The target is a DUF4351 domain-containing protein from Nostocales, possibly a single domain of it. The site is a largely helical surface with adjoining loops in the C-terminal half of the sequence, and the binder is a nanobody.

Target: MRLEPLYQRHREQAKEEGRQEGRQKGIKEGRQKGIKEGRQEGKQHLIMRLLNCRIGEIDASLIEGIRGLSIEQLENLGEALLDFSSVADLEAWFNPQSE

Starting nanobody: QVQLVESGGGLVQAGGSLRLSCAASGFTSSDYIMYWYRQAPGKEREWVAAIYSEDGSTRYADSVKGRFTISRDNAKNTVYLQMNSLKPEDTAVYYCNVLITDSSNRARMYWGQGTQVTVSA

Folding the sequences together gives this model.
Amino acid sequence: MRLEPLYQRHREQAKEEGRQEGRQKGIKEGRQKGIKEGRQEGKQHLIMRLLNCRIGEIDASLIEGIRGLSIEQLENLGEALLDFSSVADLEAWFNPQSE
Amino acid sequence: QVQLVESGGGLVQAGGSLRLSCAASGFTSSDYIMYWYRQAPGKEREWVAAIYSEDGSTRYADSVKGRFTISRDNAKNTVYLQMNSLKPEDTAVYYCNVLITDSSNRARMYWGQGTQVTVSA
């Protein structure tokens, strides 16, 4: 019987510690996801504007392809587009047959 | 070599249904995005739907929301497009497309040959 009250106290401490850990992990993961998504969206918009300036209008398949790129891939495209002269260069960037 | 093979196209009356399949092979990445596009005669190609392999999330063009459903066979790299309540304006060649990340972290986009869908009034 003396152990029963102590057991209940340890159970409550474990439950509270689990809730706190879950909250902290959820906040950290939500913040990191939001920052990543915001950076990706920002780079997508910049890349789309630069492409329109460099090579003109691009079709829906290329637009959706750019939407699917990671931040690192968007940065690589941003460097590559400096050498683009036509939509064909963007298509080759996604489907390099000579590489 | 990555290959995409569409099937399931055909002729159907308005209000009917068709199910398209896209069998993908030639890559080992489990992180990819599968797309459906369509192109009607004399028109530009348009995006229809997407499914993300990572979390199974889906996206649809406004013109097909509520009528079309994209899905994936978890055991295979096969994607489906269930098309219900078909209309004559859905008449087009339907193309499957995949965006994958290769071992060098480069994005690659591959296309299938397309399958014809014709919806008669």
């Amino acid at each position: 019987m003396r152990l029963e009250p102590l057991y209940q106290r340890h159970r409550e401490q474990a439950k509270e510690e689990g809730r706190q850990e879950g909250r902290q992990k959820g906040i950290k993961e939500g913040r990191q996801k939001g920052i990543k998504e915001g950076r990706q969206e920002g780079k997508q918009h910049l890349i789309m504007r630069l492409l329109n300036c460099r090579i003109g209008e691009i079709d829906a398949s290329l637009i959706e392809g750019i939407r699917g790129l990671s931040i690192e891939q968007l940065e690589n495209l941003g460097e590559a587009l400096l050498d683009f002269s036509s939509v064909a260069d963007l298509e080759a960037w996604f489907n390099p047959q000579s590489e | 070599q990555v290959q995409l093979v569409e099937s399931g196209g055909g002729l159907v009356q308005a209000g009917g249904s068709l199910r398209l399949s896209c069998a993908a092979s030639g890559f080992t990445s489990s992180d990819y995005i599968m797309y459906w596009y369509r192109q009607a005669p004399g028109k530009e190609r348009e995006w229809v739907a997407a499914i993300y392999s990572e979390d199974g999330s889906t996206r649809y063009a406004d013109s097909v929301k509520g009528r079309f459903t994209i899905s994936r066979d978890n055991a295979k790299n096969t994607v489906y497009l269930q098309m219900n309540s078909l209309k004559p304006e859905d008449t087009a060649v339907y193309y499957c497309n995949v965006l994958i990340t290769d071992s060098s972290n480069r994005a690659r986009m591959y296309w299938g040959q397309g399958t014809q869908v014709t919806v008669s009034a």

All structures and changes in binding described here are computed, not measured. Numbering is sequential along each chain and follows no antibody scheme. Each mutant is made from, and compared with, the best design so far, and all substitutions are in the binder.

## Mutant 1

How does p.Tyr35Phe/p.Leu99Glu/p.Asn105Ile affect the starting design?

Prediction: It ranks far lower. Originally, Tyr35 in CDR1 hydrogen-bonds to the backbone of target Glu64, while in CDR3 Leu99 rests against target Gly65, Gly68 and Phe94 and Asn105 hydrogen-bonds to target Glu72. The mutant cannot be placed reliably. Losing a hydroxyl or burying a charge could explain this, but neither is isolated.

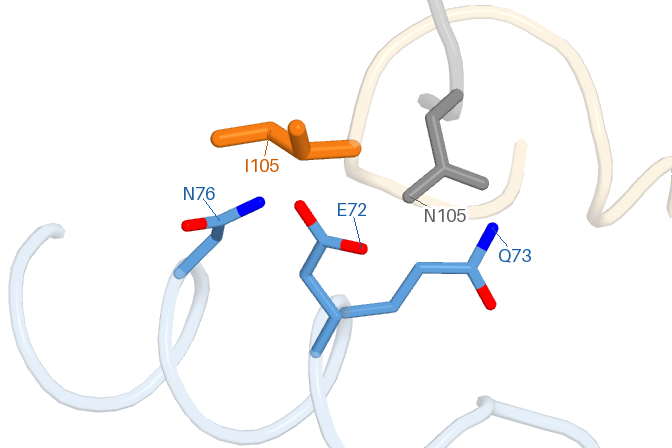
Substitution p.Asn105Ile near target Glu72, Gln73 and Asn76, with the old side chain gray, the new one orange and target residues blue. In every panel, a dashed line is a polar contact in that particular model; the description keeps to bonds found in a majority of the models.

## Mutant 2

What follows from p.Ile33Ser/p.Leu99Gly/p.Tyr110Met?

Prediction: The combination is computed to be strongly unfavorable, with no dependable pose. Ile33 and Leu99 both covered target Gly68, whereas Tyr110 had no stable contact. Shrinking the first two probably leaves this glycine patch uncovered.

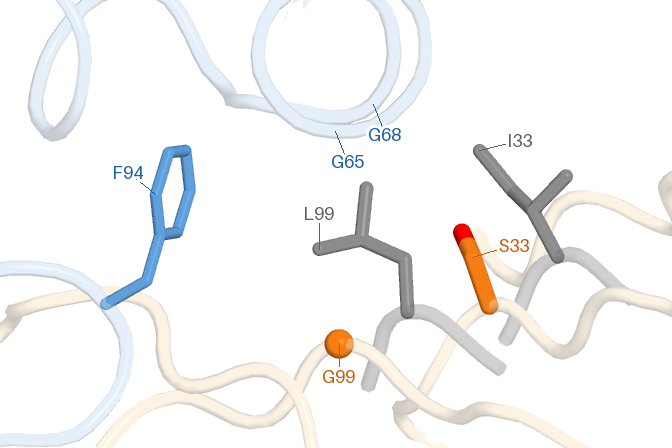
Substitutions p.Ile33Ser/p.Leu99Gly beside target Gly65, Gly68 and Phe94.

## Mutant 3

What does p.Tyr35Pro do alone?

Prediction: It is predicted to be severely damaging, and the binder's placement becomes uncertain. Proline cannot reproduce tyrosine's hydrogen bond and packing at target Glu64, and may also distort the binder's strand.

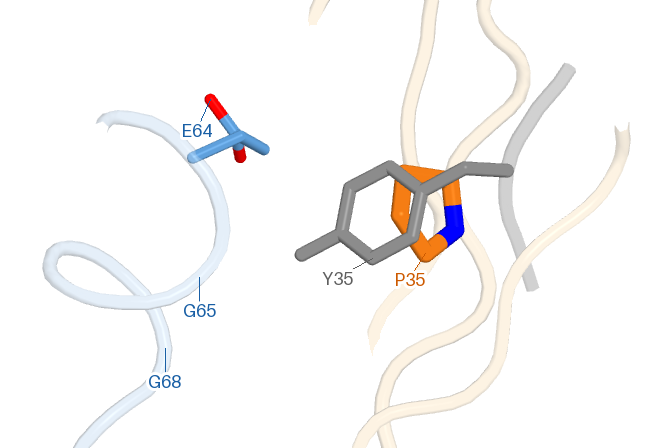
Substitution p.Tyr35Pro with target Glu64, Gly65 and Gly68.

## Mutant 4

How does CDR3 respond to p.Leu99Ser/p.Ala107Asn/p.Arg108Tyr?

Prediction: The mutant comes out far behind, without a trustworthy pose. Ala107 only grazed the target, while Arg108 met target Pro96 and formed a salt bridge with target Glu99. Losing the binder's nonpolar Leu99 is again a suspect, though any of the three could contribute.

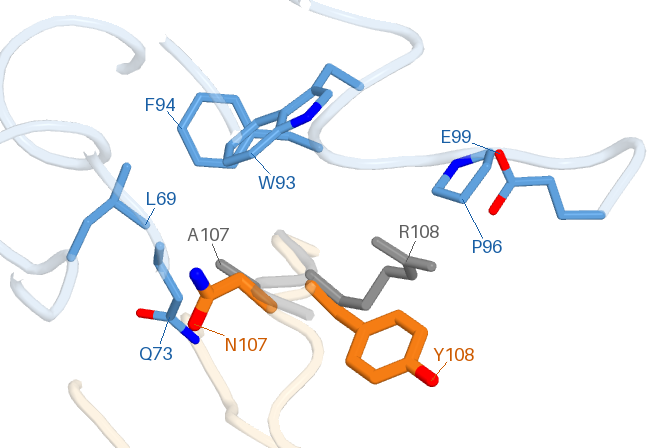
Substitutions p.Ala107Asn/p.Arg108Tyr near target Trp93, Phe94, Pro96 and Glu99.

## Mutant 5

What is the effect of p.Arg59Asn in CDR2?

Prediction: It is predicted to be tolerated, ranking about level, and is not kept. Arg59 formed a salt bridge with target Glu64 but also lay near target Arg67, whereas asparagine makes no lasting contact. The lost attraction and relieved repulsion may cancel.

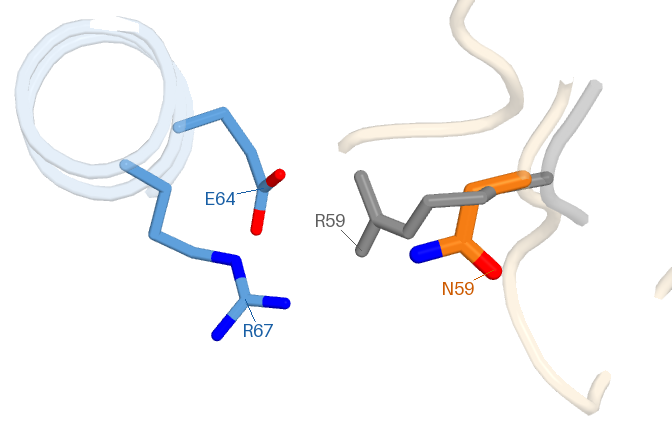
Substitution p.Arg59Asn with target Glu64 and Arg67.

## Mutant 6

Where does p.Asn105Leu rank?

Prediction: It ranks higher and becomes the best design so far. The hydrogen bond to target Glu72 gives way to one from the Leu105 backbone to target Asn76. Elsewhere, the Ser103 backbone bonds to target Gln73 as the Thr101 side chain lets go of it. In the framework, Tyr37 reaches target Ala60 and Arg45 gains a salt bridge with target Asp59. The benefit may come from this broader resettling.

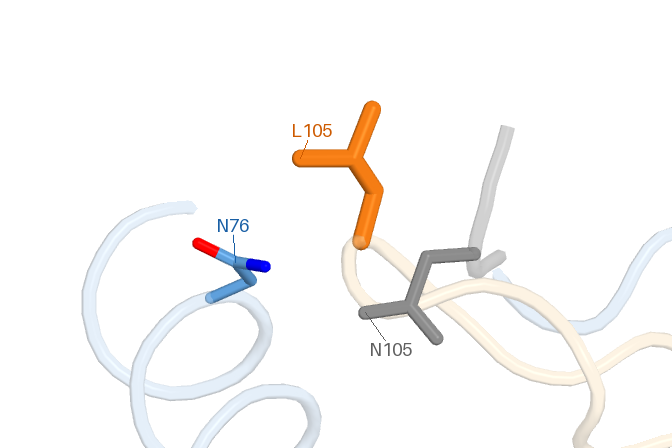
Substitution p.Asn105Leu beside target Asn76.

## Mutant 7

With Leu105 in place, how does p.Leu99Met/p.Ala107Leu/p.Met109Tyr fare?

Prediction: It is computed to be highly unfavorable. All three original residues lay by target Phe94, with Met109 bonded to it backbone to backbone. No reliable pose emerges, perhaps because longer or bulkier side chains crowd this spot.

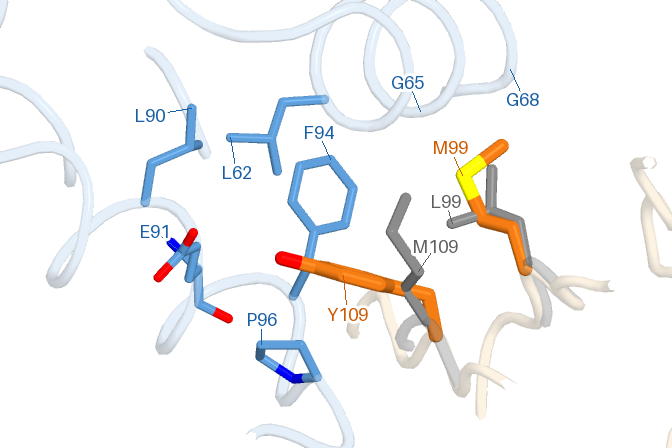
Substitutions p.Leu99Met/p.Met109Tyr around target Leu62, Gly65, Gly68 and Phe94.

## Mutant 8

What happens with p.Thr101Ser/p.Leu105Ser/p.Arg106Lys?

Prediction: This mutant ranks much lower, and its pose is uncertain. The original residues hydrogen-bonded through their backbones to target Gln73 or Asn76, and Arg106 leaned on target Trp93. Since the backbone groups remain, altered loop shape or packing is a plausible cause.

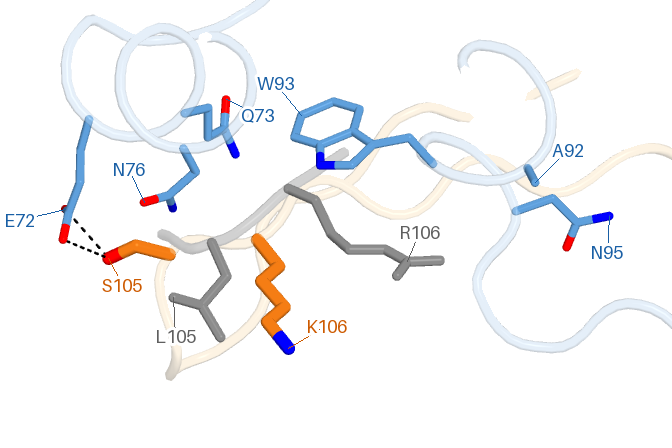
Substitutions p.Leu105Ser/p.Arg106Lys near target Gln73, Asn76 and Trp93.

## Mutant 9

How does p.Thr101Leu/p.Ser104Asp/p.Leu105Asn compare?

Prediction: It falls far behind, with no convincing placement. The Thr101 backbone bonded to target Gln73, and those of Ser104 and Leu105 to target Asn76. Restoring Asn105 undoes an earlier gain, but its share cannot be separated from the added bulk and charge.

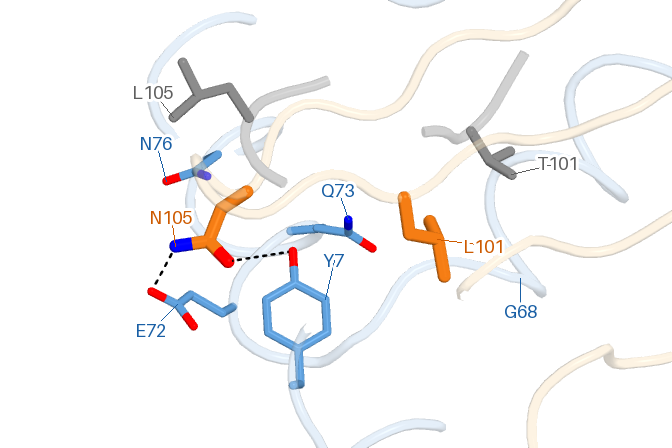
Substitutions p.Thr101Leu/p.Leu105Asn near target Glu72, Gln73 and Asn76.

## Mutant 10

What does the extra methyl group of p.Ser103Thr do?

Prediction: The change is computed to be neutral and is not carried forward. Position 103 loses its backbone hydrogen bond to target Gln73, while Leu105 settles against target Asn76, possibly in compensation.

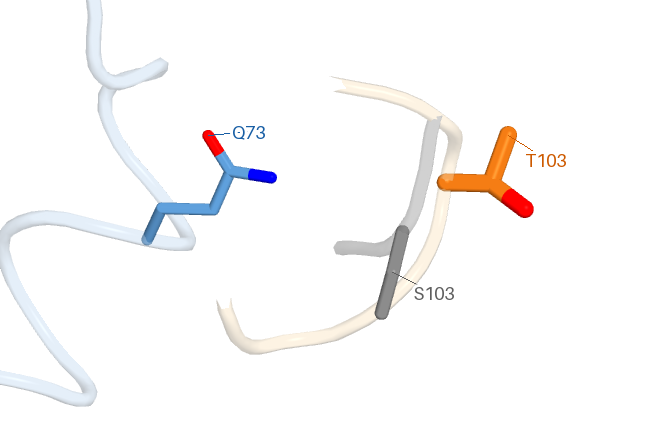
Substitution p.Ser103Thr beside target Gln73.

## Mutant 11

How is p.Tyr35Leu received?

Prediction: It ranks far lower, and no pose can be trusted. Leucine is hydrophobic but lacks the ring and hydroxyl that tyrosine brought to target Glu64, suggesting that nonpolar character alone is insufficient here.

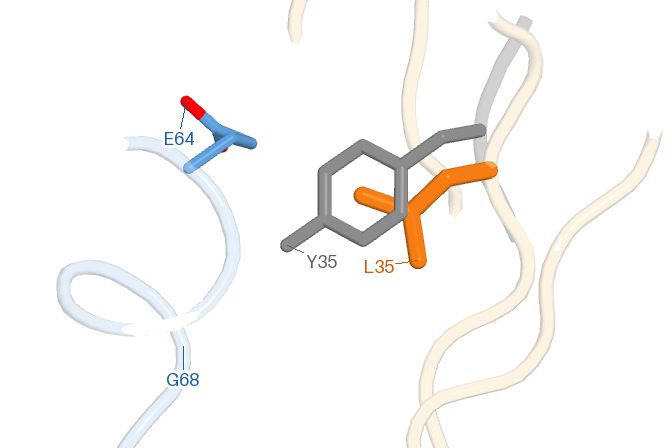
Substitution p.Tyr35Leu with target Glu64 and Gly68.

## Mutant 12

What results from p.Tyr35Trp/p.Ser103Ala/p.Arg106Trp?

Prediction: The set is predicted to be very damaging, leaving the pose unresolved. Ser103 and Arg106 bonded to target Gln73 through their backbones, whereas Tyr35 used its side chain at target Glu64. The other results at position 35 point toward that substitution without proving it responsible.

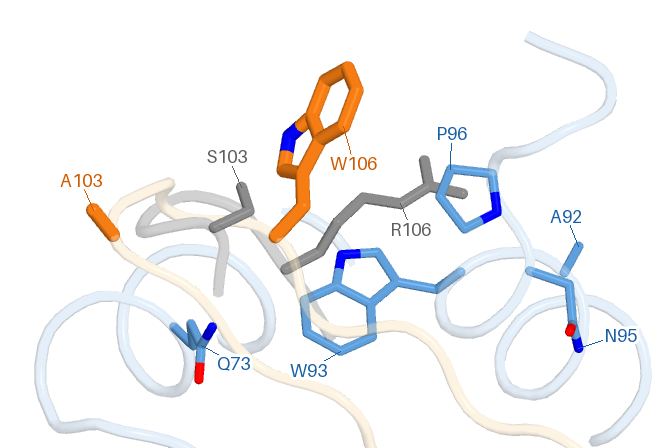
Substitutions p.Ser103Ala/p.Arg106Trp near target Gln73 and Trp93.

## Mutant 13

What does p.Met109Leu do to the design?

Prediction: It comes out far behind in the prediction. Met109 lay against target Phe94 and paired with its backbone, but the mutant has no dependable pose. Branched leucine may fit poorly where flexible methionine could adapt.

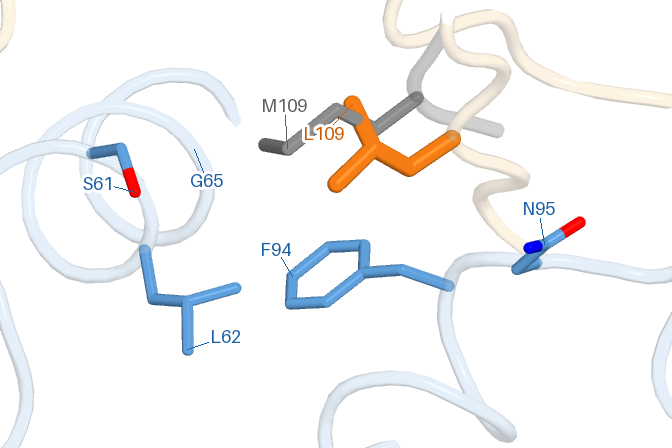
Substitution p.Met109Leu among target Ser61, Leu62, Gly65 and Phe94.

## Mutant 14

Where does p.Tyr52Asn/p.Thr101Ser/p.Arg106Trp stand?

Prediction: It comes out ahead, and all three substitutions enter the best design so far. Position 52 in CDR2 has no stable contact before or after. Ser101 uses its side chain to bond to target Gln73, where Thr101 used its backbone. Trp106 keeps arginine's contacts with target Gln73 and Trp93, and Leu105 now nestles against target Asn76.

The serine bond and aromatic packing may both help, but no substitution can be credited alone. Ser101 and Trp106 each appeared in a much poorer mutant, so a combination's result need not apply to its members.

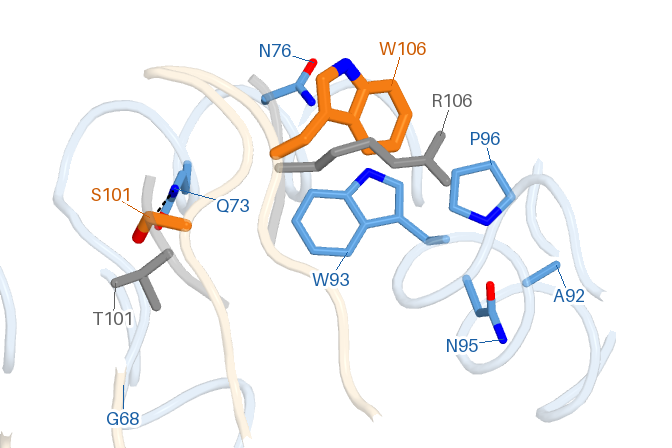
Substitutions p.Thr101Ser/p.Arg106Trp near target Gln73, Asn76 and Trp93.

## Mutant 15

On this background, what does p.Leu105Gly do?

Prediction: It is computed to be strongly unfavorable. Glycine keeps the backbone bond to target Asn76 but loses the packing there, and Ser103 releases target Gln73. A new bond from Tyr37 to the backbone of target Ser61 does not make up the difference. Leucine probably both supplies contact and steadies the loop.

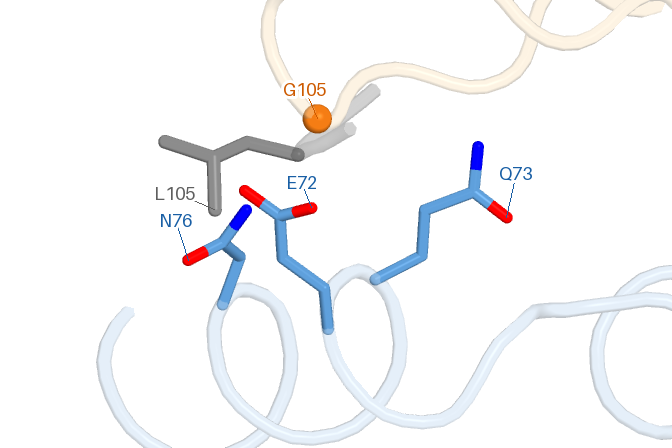
Substitution p.Leu105Gly with target Glu72, Gln73 and Asn76.

## Mutant 16

How does p.Arg108Tyr fare alone?

Prediction: It is predicted to be advantageous and is kept. In the preceding design Arg108 touched target Pro96, no longer bridging to target Glu99. Tyrosine lies against both target Pro96 and Phe94, and its ring likely suits these nonpolar residues better.

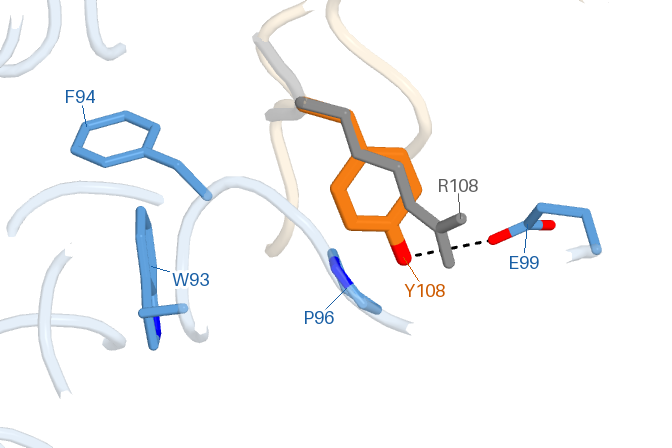
Substitution p.Arg108Tyr near target Trp93, Phe94, Pro96 and Glu99.

## Mutant 17

What is the effect of p.Ser101Ala?

Prediction: The design ranks far lower and cannot be positioned with confidence. Alanine removes only the hydroxyl that bonded to target Gln73, suggesting that this bond helps anchor CDR3.

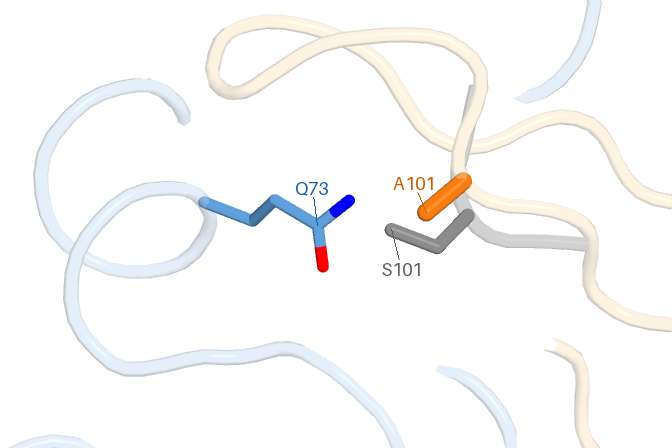
Substitution p.Ser101Ala beside target Gln73.

## The resulting design

Mutant 16 is the best overall, carrying p.Tyr52Asn/p.Thr101Ser/p.Asn105Leu/p.Arg106Trp/p.Arg108Tyr. It ranks far higher than the start, and its interface is predicted with moderate confidence.

Final nanobody: QVQLVESGGGLVQAGGSLRLSCAASGFTSSDYIMYWYRQAPGKEREWVAAINSEDGSTRYADSVKGRFTISRDNAKNTVYLQMNSLKPEDTAVYYCNVLISDSSLWAYMYWGQGTQVTVSA

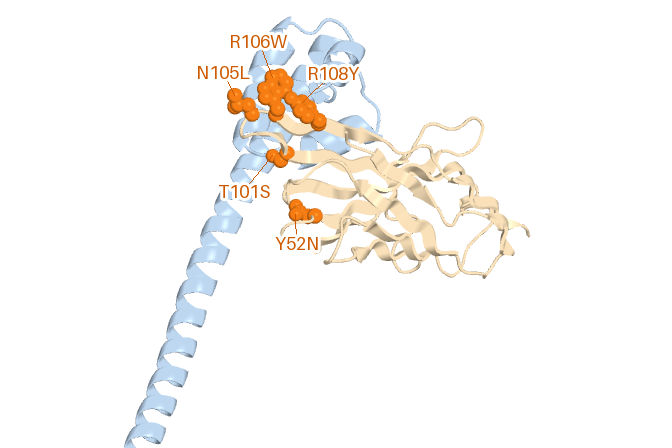
The final complex, with the target pale blue, the binder pale orange and side chains that differ from the start as orange spheres.

## What this target wants

The predictions favor keeping binder Tyr35 at target Glu64 and Met109 at target Phe94. Leu99 over target Gly65 and Gly68 also appears important, although it is only ever replaced alongside other residues. Elsewhere in CDR3, they favor a small hydroxyl side chain at 101 for target Gln73, leucine at 105 for target Asn76, and tyrosine at 108 for target Phe94 and Pro96. Tryptophan at 106 fits beside target Trp93, with its own benefit unproven.

Binder positions 59 and 103 tolerate the substitutions tried. The predictions argue against proline or leucine at 35, leucine at 109, removing the hydroxyl at 101, and glycine at 105.